User: The target is an HTH cro/C1-type domain-containing protein: MKKNLKIQNNIRRLRFFADEMTQQELAFKAGISRQTVIAMEAGKYSPSLELAFRIAEVFKVDITEVFSYKKI

The starting antibody Fv, numbered sequentially along each chain, is: VH: QVQLVQSGAEVKKPGSSVKVSCKASGGTDDFYKISWVRQAPGQGLEYLGWILVGGGRTKYNEKFKGRVTITADKSTSTAYMELSSLRSEDTAVYYCARHVLILEEGVLKEYWGQGTMVTVSS VL: DVVMTQSPLSLPVTLGQPASISCRSSQSLLYENGPPNLYWFQQRPGQSPRRLIYKVSNRDSGVPDRFSGSGSGTDFTLKISRVEAEDVGVYYCMQTRDGLATFGQGTKLEIK

Co-folded model of the target and the binder:
């Protein structure tokens, strides 16, 4: 049941508050394509655990500030 | 429509501390940034630092290392800037600014407080 | 530290005429694959600062189109195509890098 739990992400907010980082800049820092960043922000791409930690490291925050489970 | 109201003017002695408040009304965001900027009389703008409310992170201008503390109380929508070991050159108007992401526009919007005059007299 | 240097520091202008303010950074602001984090602020007499331009050339909401920003690398410019009485005030460029901001010294725009 898709509407019970869904991984949410805070990437768009974190980018803007990180000196208005663009999707291209995040892609470069995380070692992925810009298209992957776009898809991830839209919730259309689930990152591997390793990628999720790399993204958190780019923003220098805990992974839970980037990704969370939310009941919908 | 967000309004930021800062605490009133303060007169302080050298060596003391001041804590300026910045209260928001009309905003409901749970994730936003509060920056602090000061302006000495007749001078330009100087950046002090910021707090990311909702994320718990702060960053300070190294010029003020150890003297500036920026905090926030999410329940009252109030941010604080405390400056310790005051000197006469700290006499300035202190401004808070709130940065809110407008999701549909992909842009940070800024709202400014009215300023708080802090006078440090020797 | 990045130092932002503005010129001129004082700019008397006749109403209806153009105005141009320069801002130079001590280091290149090109960081990777995006517009620099270079901003312009206006401070009218007795008021709090107001952002006019973000990321070099993007006008904030409600900013008249007579204001435009341009530049790259170390050299940036704010232009006002036709100065109006309400444009009186001090203009600041600002850059952000690693979460820290620095302002230029300010340019005081006055009507002759």
């Amino acid at each position: 049941m898709k509407k019970n739990l869904k991984i949410q992400n805070n990437i768009r907010r974190l980018r803007f508050f990180a000196d208005e980082m663009t999707q291209q800049e995040l892609a470069f820092k995380a070692g992925i394509s810009r298209q992957t960043v776009i898809a991830m922000e839209a919730g259309k791409y689930s990152p591997s655990l390793e990628l999720a930690f790399r993204i958190a490291e780019v923003f220098k925050v805990d992974i839970t500030e980037v990704f969370s489970y939310k009941k919908i | 429509q967000v309004q930021l109201v800062q605490s009133g003017a303060e007169v302080k002695k050298p060596g003391s501390s001041v804590k300026v408040s910045c209260k928001a009304s009309g905003g409901t965001d749970d994730f936003y940034k509060i920056s602090w900027v000061r302006q000495a009389p007749g001078q330009g703008l100087e950046y002090l630092g910021w707090i990311l409310v909702g994320g718990g992170r702060t960053k300070y201008n190294e010029k003020f290392k150890g003297r500036v503390t920026i905090t926030a109380d999410k329940s009252t929508s109030t941010a604080y800037m405390e400056l310790s070991s005051l000197r006469s050159e700290d006499t300035a108007v202190y401004y808070c600014a709130r940065h809110v992401l407008i999701l549909e526009e992909g842009v940070l919007k800024e709202y400014w407080g009215q300023g708080t005059m802090v006078t440090v007299s020797s | 530290d990045v130092v932002m240097t503005q010129s001129p520091l004082s700019l008397p202008v006749t109403l209806g005429q153009p105005a141009s303010i320069s801002c130079r950074s001590s280091q290149s602001l090109l960081y990777e694959n995006g517009p620099p984090n270079l901003y312009w602020f206006q401070q009218r007499p007795g008021q709090s600062p107001r952002r006019l331009i973000y990321k070099v050339s993007n006008r904030d909401s409600g900013v008249p189109d007579r204001f435009s920003g341009s530049g790259s690398g170390t050299d940036f410019t704010l232009k006002i195509s036709r100065v109006e009485a309400e444009d009186v005030g001090v203009y600041y460029c600002m850059q952000t890098r690693d979460g820290l901001a620095t302002f230029g010294q300010g340019t005081k725009l006055e009507i002759k």

Advisor: All structures and outcomes here are computed predictions, untested by experiment.

User: The first step is light-chain Lys55Leu. The lysine rests against target Glu20 and hydrogen-bonds to its backbone. True or false: variant and parent sequence bind about equally?

Advisor: False; predicted binding is far worse, and no reliable pose emerges. Leucine probably fails to supply the polar, positive group this acidic patch favors.

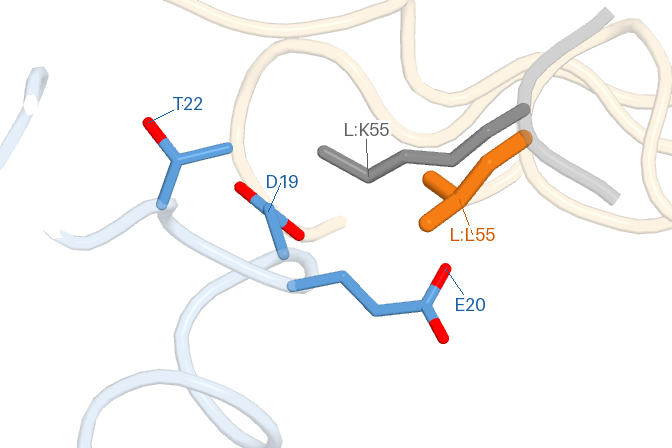
Light-chain Lys55Leu overlaid on the parent pose, with the old side chain gray, the new orange, and target Asp19, Glu20 and Thr22 blue. Throughout, dashed lines are the polar contacts of just the one model drawn; only those that persist from model to model count as bonds in the text.

User: What is the expected outcome of heavy-chain Leu103Lys/Leu108Pro? Leu103's backbone hydrogen-bonds to target Arg12, and Leu108 contacts target Phe16, Phe17 and Glu20.

Advisor: Probably unchanged binding. The lysine sits near the like-charged target Arg13, and the proline keeps only Phe16. The contacts don't explain why this is tolerated.

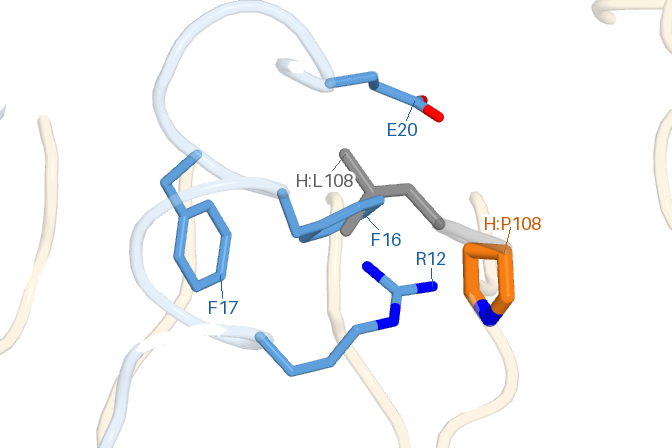
Heavy-chain Leu108Pro with target Arg12, Phe16, Phe17 and Glu20.

User: Heavy-chain Phe31 lies against target Arg13 and Phe17. Does Phe31Ile improve complementarity?

Advisor: No, predicted binding is unchanged. The pose shifts and isoleucine adds target Asn10 and Leu14, while the light chain loses target Gln24 and Phe28, perhaps cancelling the gain.

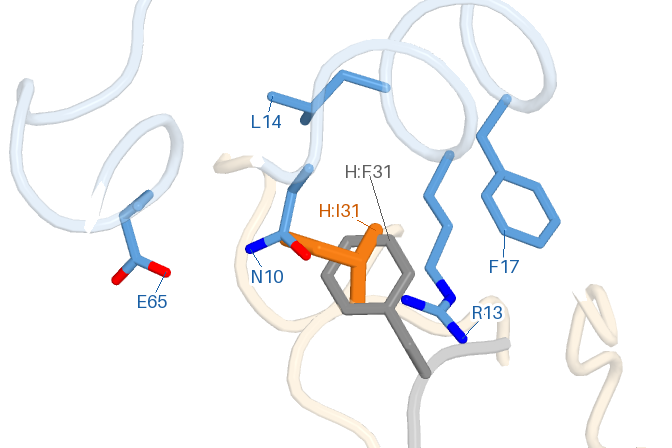
Heavy-chain Phe31Ile with target Asn10, Arg13, Leu14 and Phe17.

User: Consider heavy-chain Gly106Asn/light-chain Lys55Arg. The glycine grazes target Arg12 and Phe16; the lysine holds target Glu20. True or false: binding stays about equal?

Advisor: True, as modelled. Asparagine hydrogen-bonds to target Arg12 and meets Phe16, while arginine bonds to target Asp19's backbone and pairs with Glu25. Keeping the positive charge may be why arginine is tolerated where leucine is not.

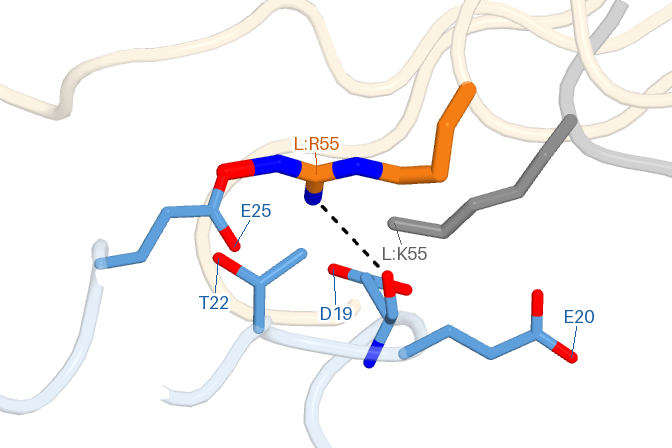
Light-chain Lys55Arg with target Asp19, Glu20, Thr22 and Glu25.

User: What should I expect from heavy-chain Leu52Ile/Leu101Gln? Both leucines touch target Phe17, and Leu101 also touches Arg12, Arg13 and Phe16.

Advisor: Probably greatly diminished binding, with no dependable pose. Polar glutamine may suit those aromatic rings poorly, though neither mutation is tested alone.

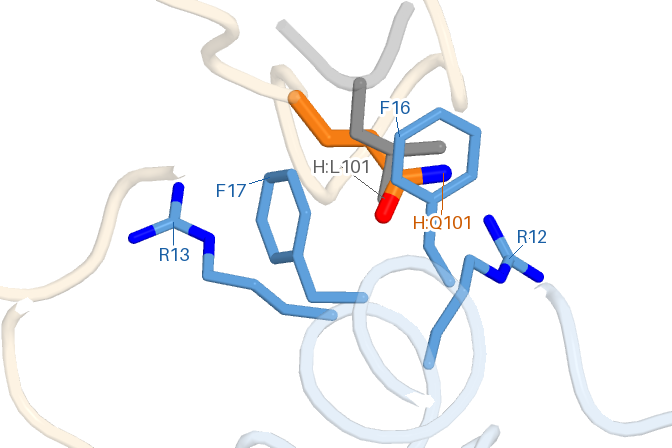
Heavy-chain Leu101Gln with target Arg12, Arg13, Phe16 and Phe17.

User: Does heavy-chain Tyr32Thr/light-chain Asn37Asp improve the fit? The tyrosine skims target Phe17; the asparagine contacts target Asp19 and bonds to its backbone.

Advisor: No, predicted binding worsens sharply, and the binder cannot be placed with confidence. Repulsion between the new aspartate and target Asp19 is plausible, but losing the tyrosine could also matter.

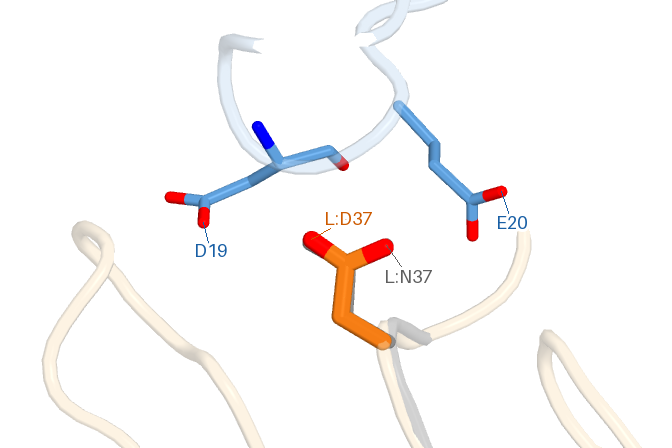
Light-chain Asn37Asp overlaid on the parent pose, with target Asp19 and Glu20.

User: Light-chain Asn33Phe/Asn37Arg replaces residues touching target Gln24 and Asp19, respectively. True or false: it binds about as well as the parent sequence?

Advisor: False; it is predicted to bind better and becomes the parent sequence. Phenylalanine spreads across target Gln24, Glu25 and Phe28. Arginine keeps the backbone hydrogen bond and adds salt bridges to target Asp19 and Glu25. Broader packing and charge pairing may both contribute.

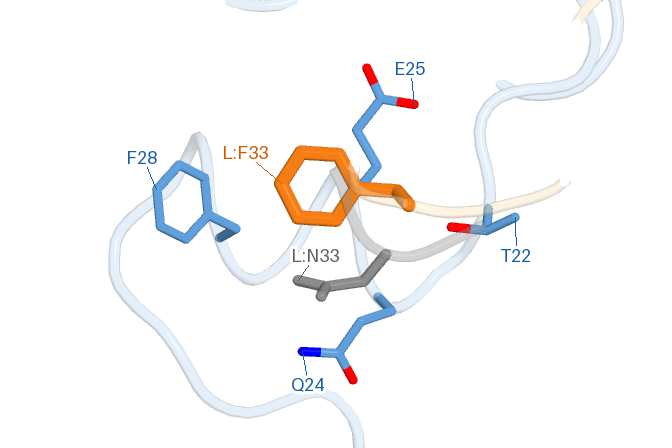
Light-chain Asn33Phe with target Thr22, Gln24, Glu25 and Phe28.

User: Heavy-chain Leu101 now nestles against target Arg13, Phe16 and Phe17. What is expected of Leu101Tyr?

Advisor: Probably diminished binding. Tyrosine retains those neighbors and hydrogen-bonds to target Arg12, so the contacts don't explain the drop. The site may prefer a compact, nonpolar side chain.

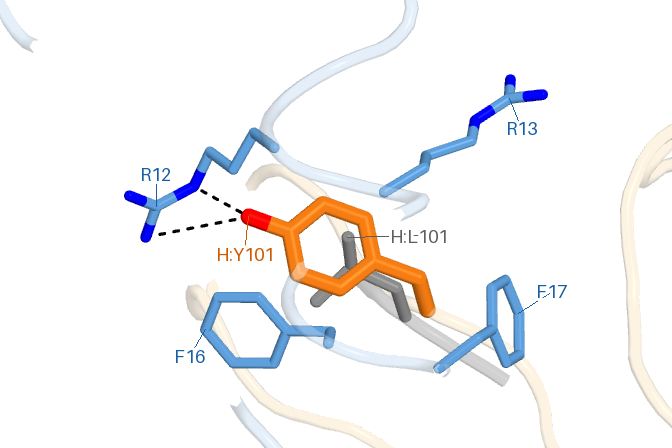
Heavy-chain Leu101Tyr with target Arg12, Arg13, Phe16 and Phe17.

User: Light-chain Tyr31 touches and hydrogen-bonds to target Glu25. Does Tyr31Arg improve complementarity?

Advisor: Yes, predicted binding improves, and the mutation is kept. Arginine forms salt bridges with target Asp19 and Glu25, while light-chain Arg37 trades Glu25 for target Glu20. The added positive charge likely suits this acidic cluster.

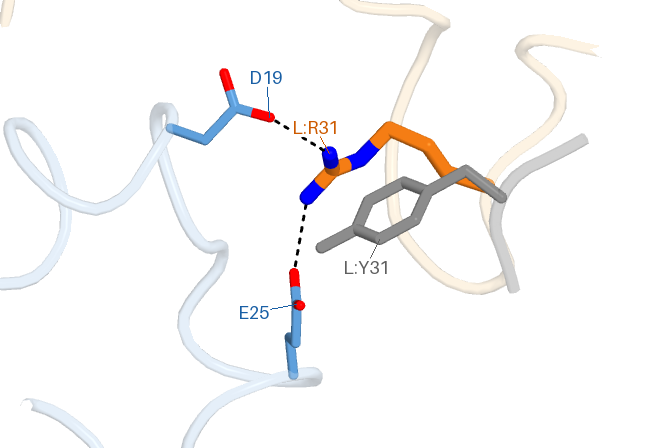
Light-chain Tyr31Arg with target Asp19 and Glu25.

User: Take heavy-chain Tyr32Val/light-chain Phe33Ile. The tyrosine brushes target Phe17; the phenylalanine covers target Gln24, Glu25 and Phe28. True or false: binding is about equal?

Advisor: False; computed binding is far worse. Both replacements keep those contacts, but heavy-chain Asp30 loses its salt bridge to target Arg13, and heavy-chain Arg57 its bond to target Lys60's backbone. Either ring might help position the loops; this step cannot separate them.

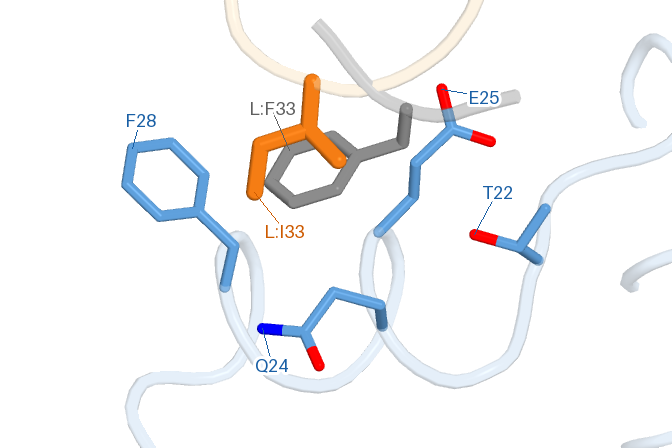
Light-chain Phe33Ile with target Thr22, Gln24, Glu25 and Phe28.

User: What is the expected outcome of heavy-chain Gly55Ala/light-chain Glu32Arg? The glycine just reaches target Glu65, and the glutamate has no consistent partner.

Advisor: Probably improved binding, and both mutations join the parent sequence. Alanine lightly touches target Val61 and Glu65, and arginine lies against target Phe28. Reversing a negative charge near the acidic patch may help, though alanine could contribute too.

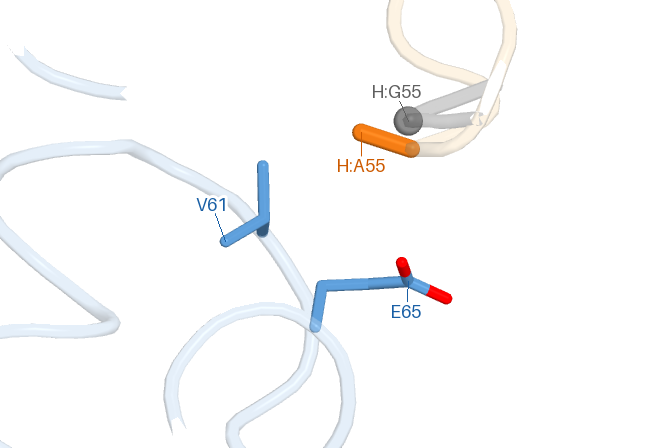
Heavy-chain Gly55Ala with target Val61 and Glu65.

User: Does heavy-chain Leu108Ile/light-chain Thr96Arg improve the interface? The leucine meets target Phe16, Phe17 and Glu20; the threonine hydrogen-bonds to target Asp19.

Advisor: No, modelled binding is unchanged. Isoleucine preserves leucine's contacts. Arginine leans on target Asp19, but light-chain Arg31 loses its salt bridge there, possibly offsetting gains elsewhere.

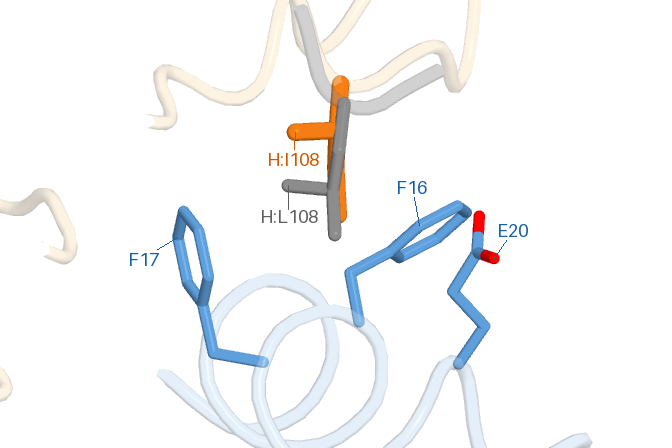
Heavy-chain Leu108Ile with target Phe16, Phe17 and Glu20.

User: Heavy-chain Val100 only grazes target Phe17. True or false: Val100Glu and the parent sequence bind about equally?

Advisor: True, by prediction. Glutamate also only grazes that ring, so its charge probably stays out of the hydrophobic contact.

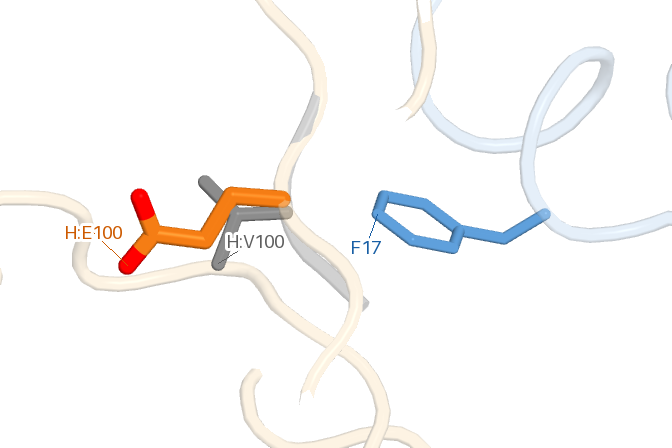
Heavy-chain Val100Glu with target Phe17.

User: What should light-chain Thr96Arg do alone, given threonine's hydrogen bond to target Asp19?

Advisor: Probably leave binding unchanged. Arginine again contacts target Asp19, which gains hydrogen bonds from the light-chain backbone but loses its salt bridge with light-chain Arg31. That looks like an even exchange.

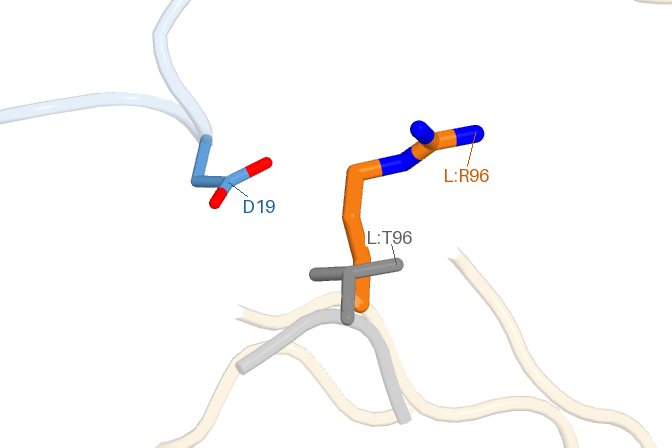
Light-chain Thr96Arg with target Asp19.

User: Light-chain Pro35 makes no lasting target contact. Does Pro35Asn improve complementarity?

Advisor: No, predicted binding stays level. Asparagine finds no partner either, probably because this position lies too far from the target.

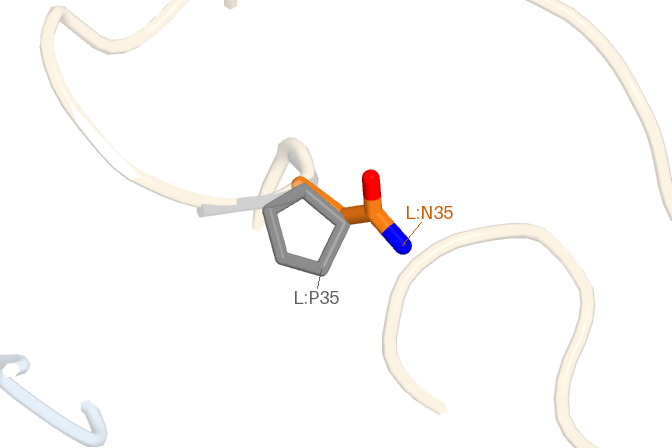
Light-chain Pro35Asn, with no target residue near enough to draw.

User: In heavy-chain Phe31Tyr/His99Trp, the old phenylalanine contacts target Arg13, Leu14 and Phe17, and the histidine skims Phe17. True or false: binding stays about equal?

Advisor: False; predicted binding is worse. The new rings keep those contacts, while heavy-chain Arg57 loses a hydrogen bond to target Phe59's backbone. The added hydroxyl or tryptophan's bulk could be responsible.

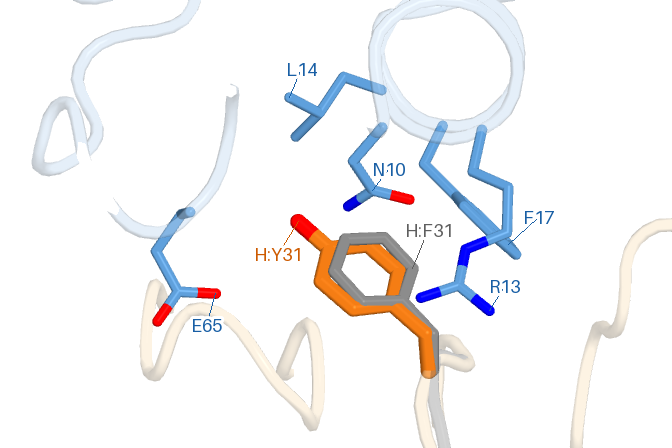
Heavy-chain Phe31Tyr with target Asn10, Arg13, Leu14 and Phe17.

User: What is expected of heavy-chain His99Tyr, at that same glancing contact with target Phe17?

Advisor: Probably unchanged binding. Tyrosine touches just as lightly, suggesting room for a somewhat larger ring, though not necessarily tryptophan.

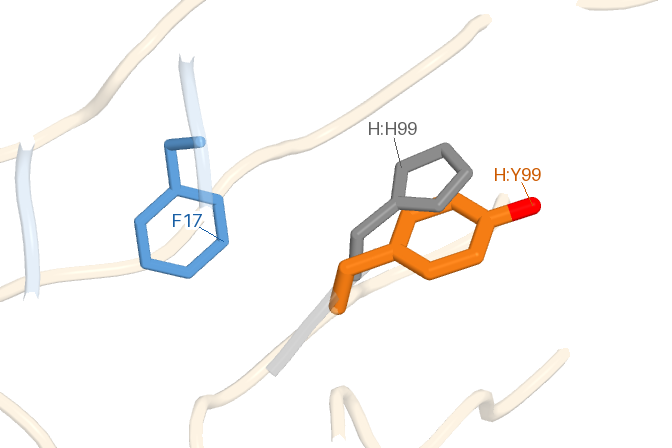
Heavy-chain His99Tyr with target Phe17.

User: Heavy-chain Arg57 bonds to target Phe59's backbone and presses against the like-charged Lys60. Does Arg57Gln improve the fit?

Advisor: No, computed binding is unchanged. Glutamine hydrogen-bonds to the backbones of target Phe59 and Lys60 and touches Val61. These backbone contacts apparently need no charge.

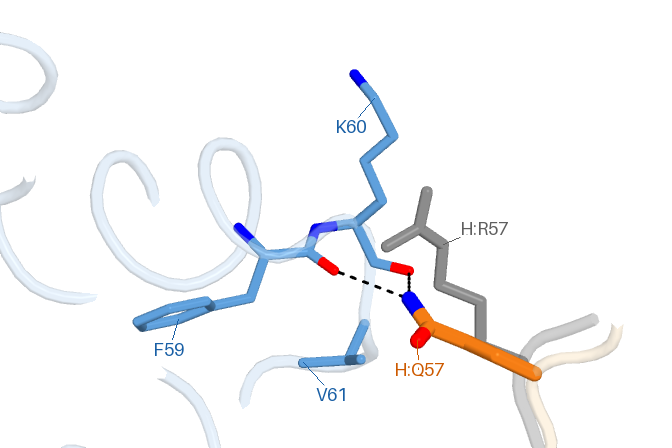
Heavy-chain Arg57Gln with target Phe59, Lys60 and Val61.

User: Which variant ranks highest overall?

Advisor: The one carrying heavy-chain Gly55Ala and light-chain Tyr31Arg/Glu32Arg/Asn33Phe/Asn37Arg. It is predicted to bind far better than the start, with moderate confidence in its interface.

Its sequence is: VH: QVQLVQSGAEVKKPGSSVKVSCKASGGTDDFYKISWVRQAPGQGLEYLGWILVGAGRTKYNEKFKGRVTITADKSTSTAYMELSSLRSEDTAVYYCARHVLILEEGVLKEYWGQGTMVTVSS VL: DVVMTQSPLSLPVTLGQPASISCRSSQSLLRRFGPPRLYWFQQRPGQSPRRLIYKVSNRDSGVPDRFSGSGSGTDFTLKISRVEAEDVGVYYCMQTRDGLATFGQGTKLEIK

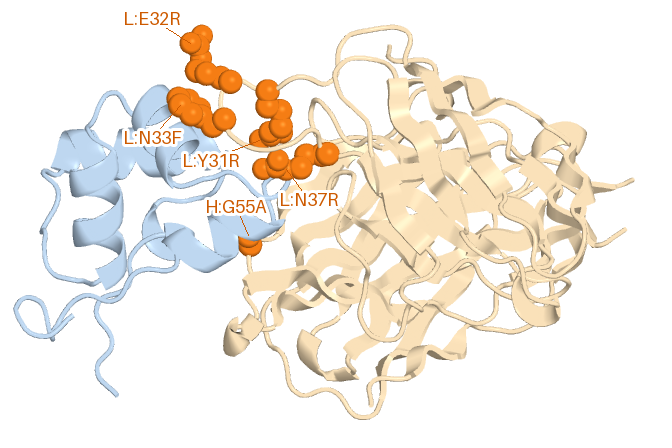
The final complex, with the target pale blue, the binder pale orange and the mutated side chains as orange spheres.

User: What does this target want from a binder?

Advisor: The predictions favor positive charge facing target Asp19, Glu20 and Glu25, supplied by light-chain Arg31, Arg37 and either lysine or arginine at 55. Another arginine at light-chain 96 adds nothing. Nearby, light-chain Arg32 and Phe33 offer large side chains to target Phe28, though neither is tested alone.

Around target Phe16 and Phe17, they favor hydrophobic packing from heavy-chain Phe31, Leu52, Leu101 and Leu108, with some latitude at 31 and 108.

They disfavor leucine at light-chain 55 and tyrosine at heavy-chain 101. Paired mutations also suggest, less certainly, avoiding an acid at light-chain 37, glutamine at heavy-chain 101, heavy-chain Phe31Tyr/His99Trp, and removal of the rings at heavy-chain 32 or light-chain 33.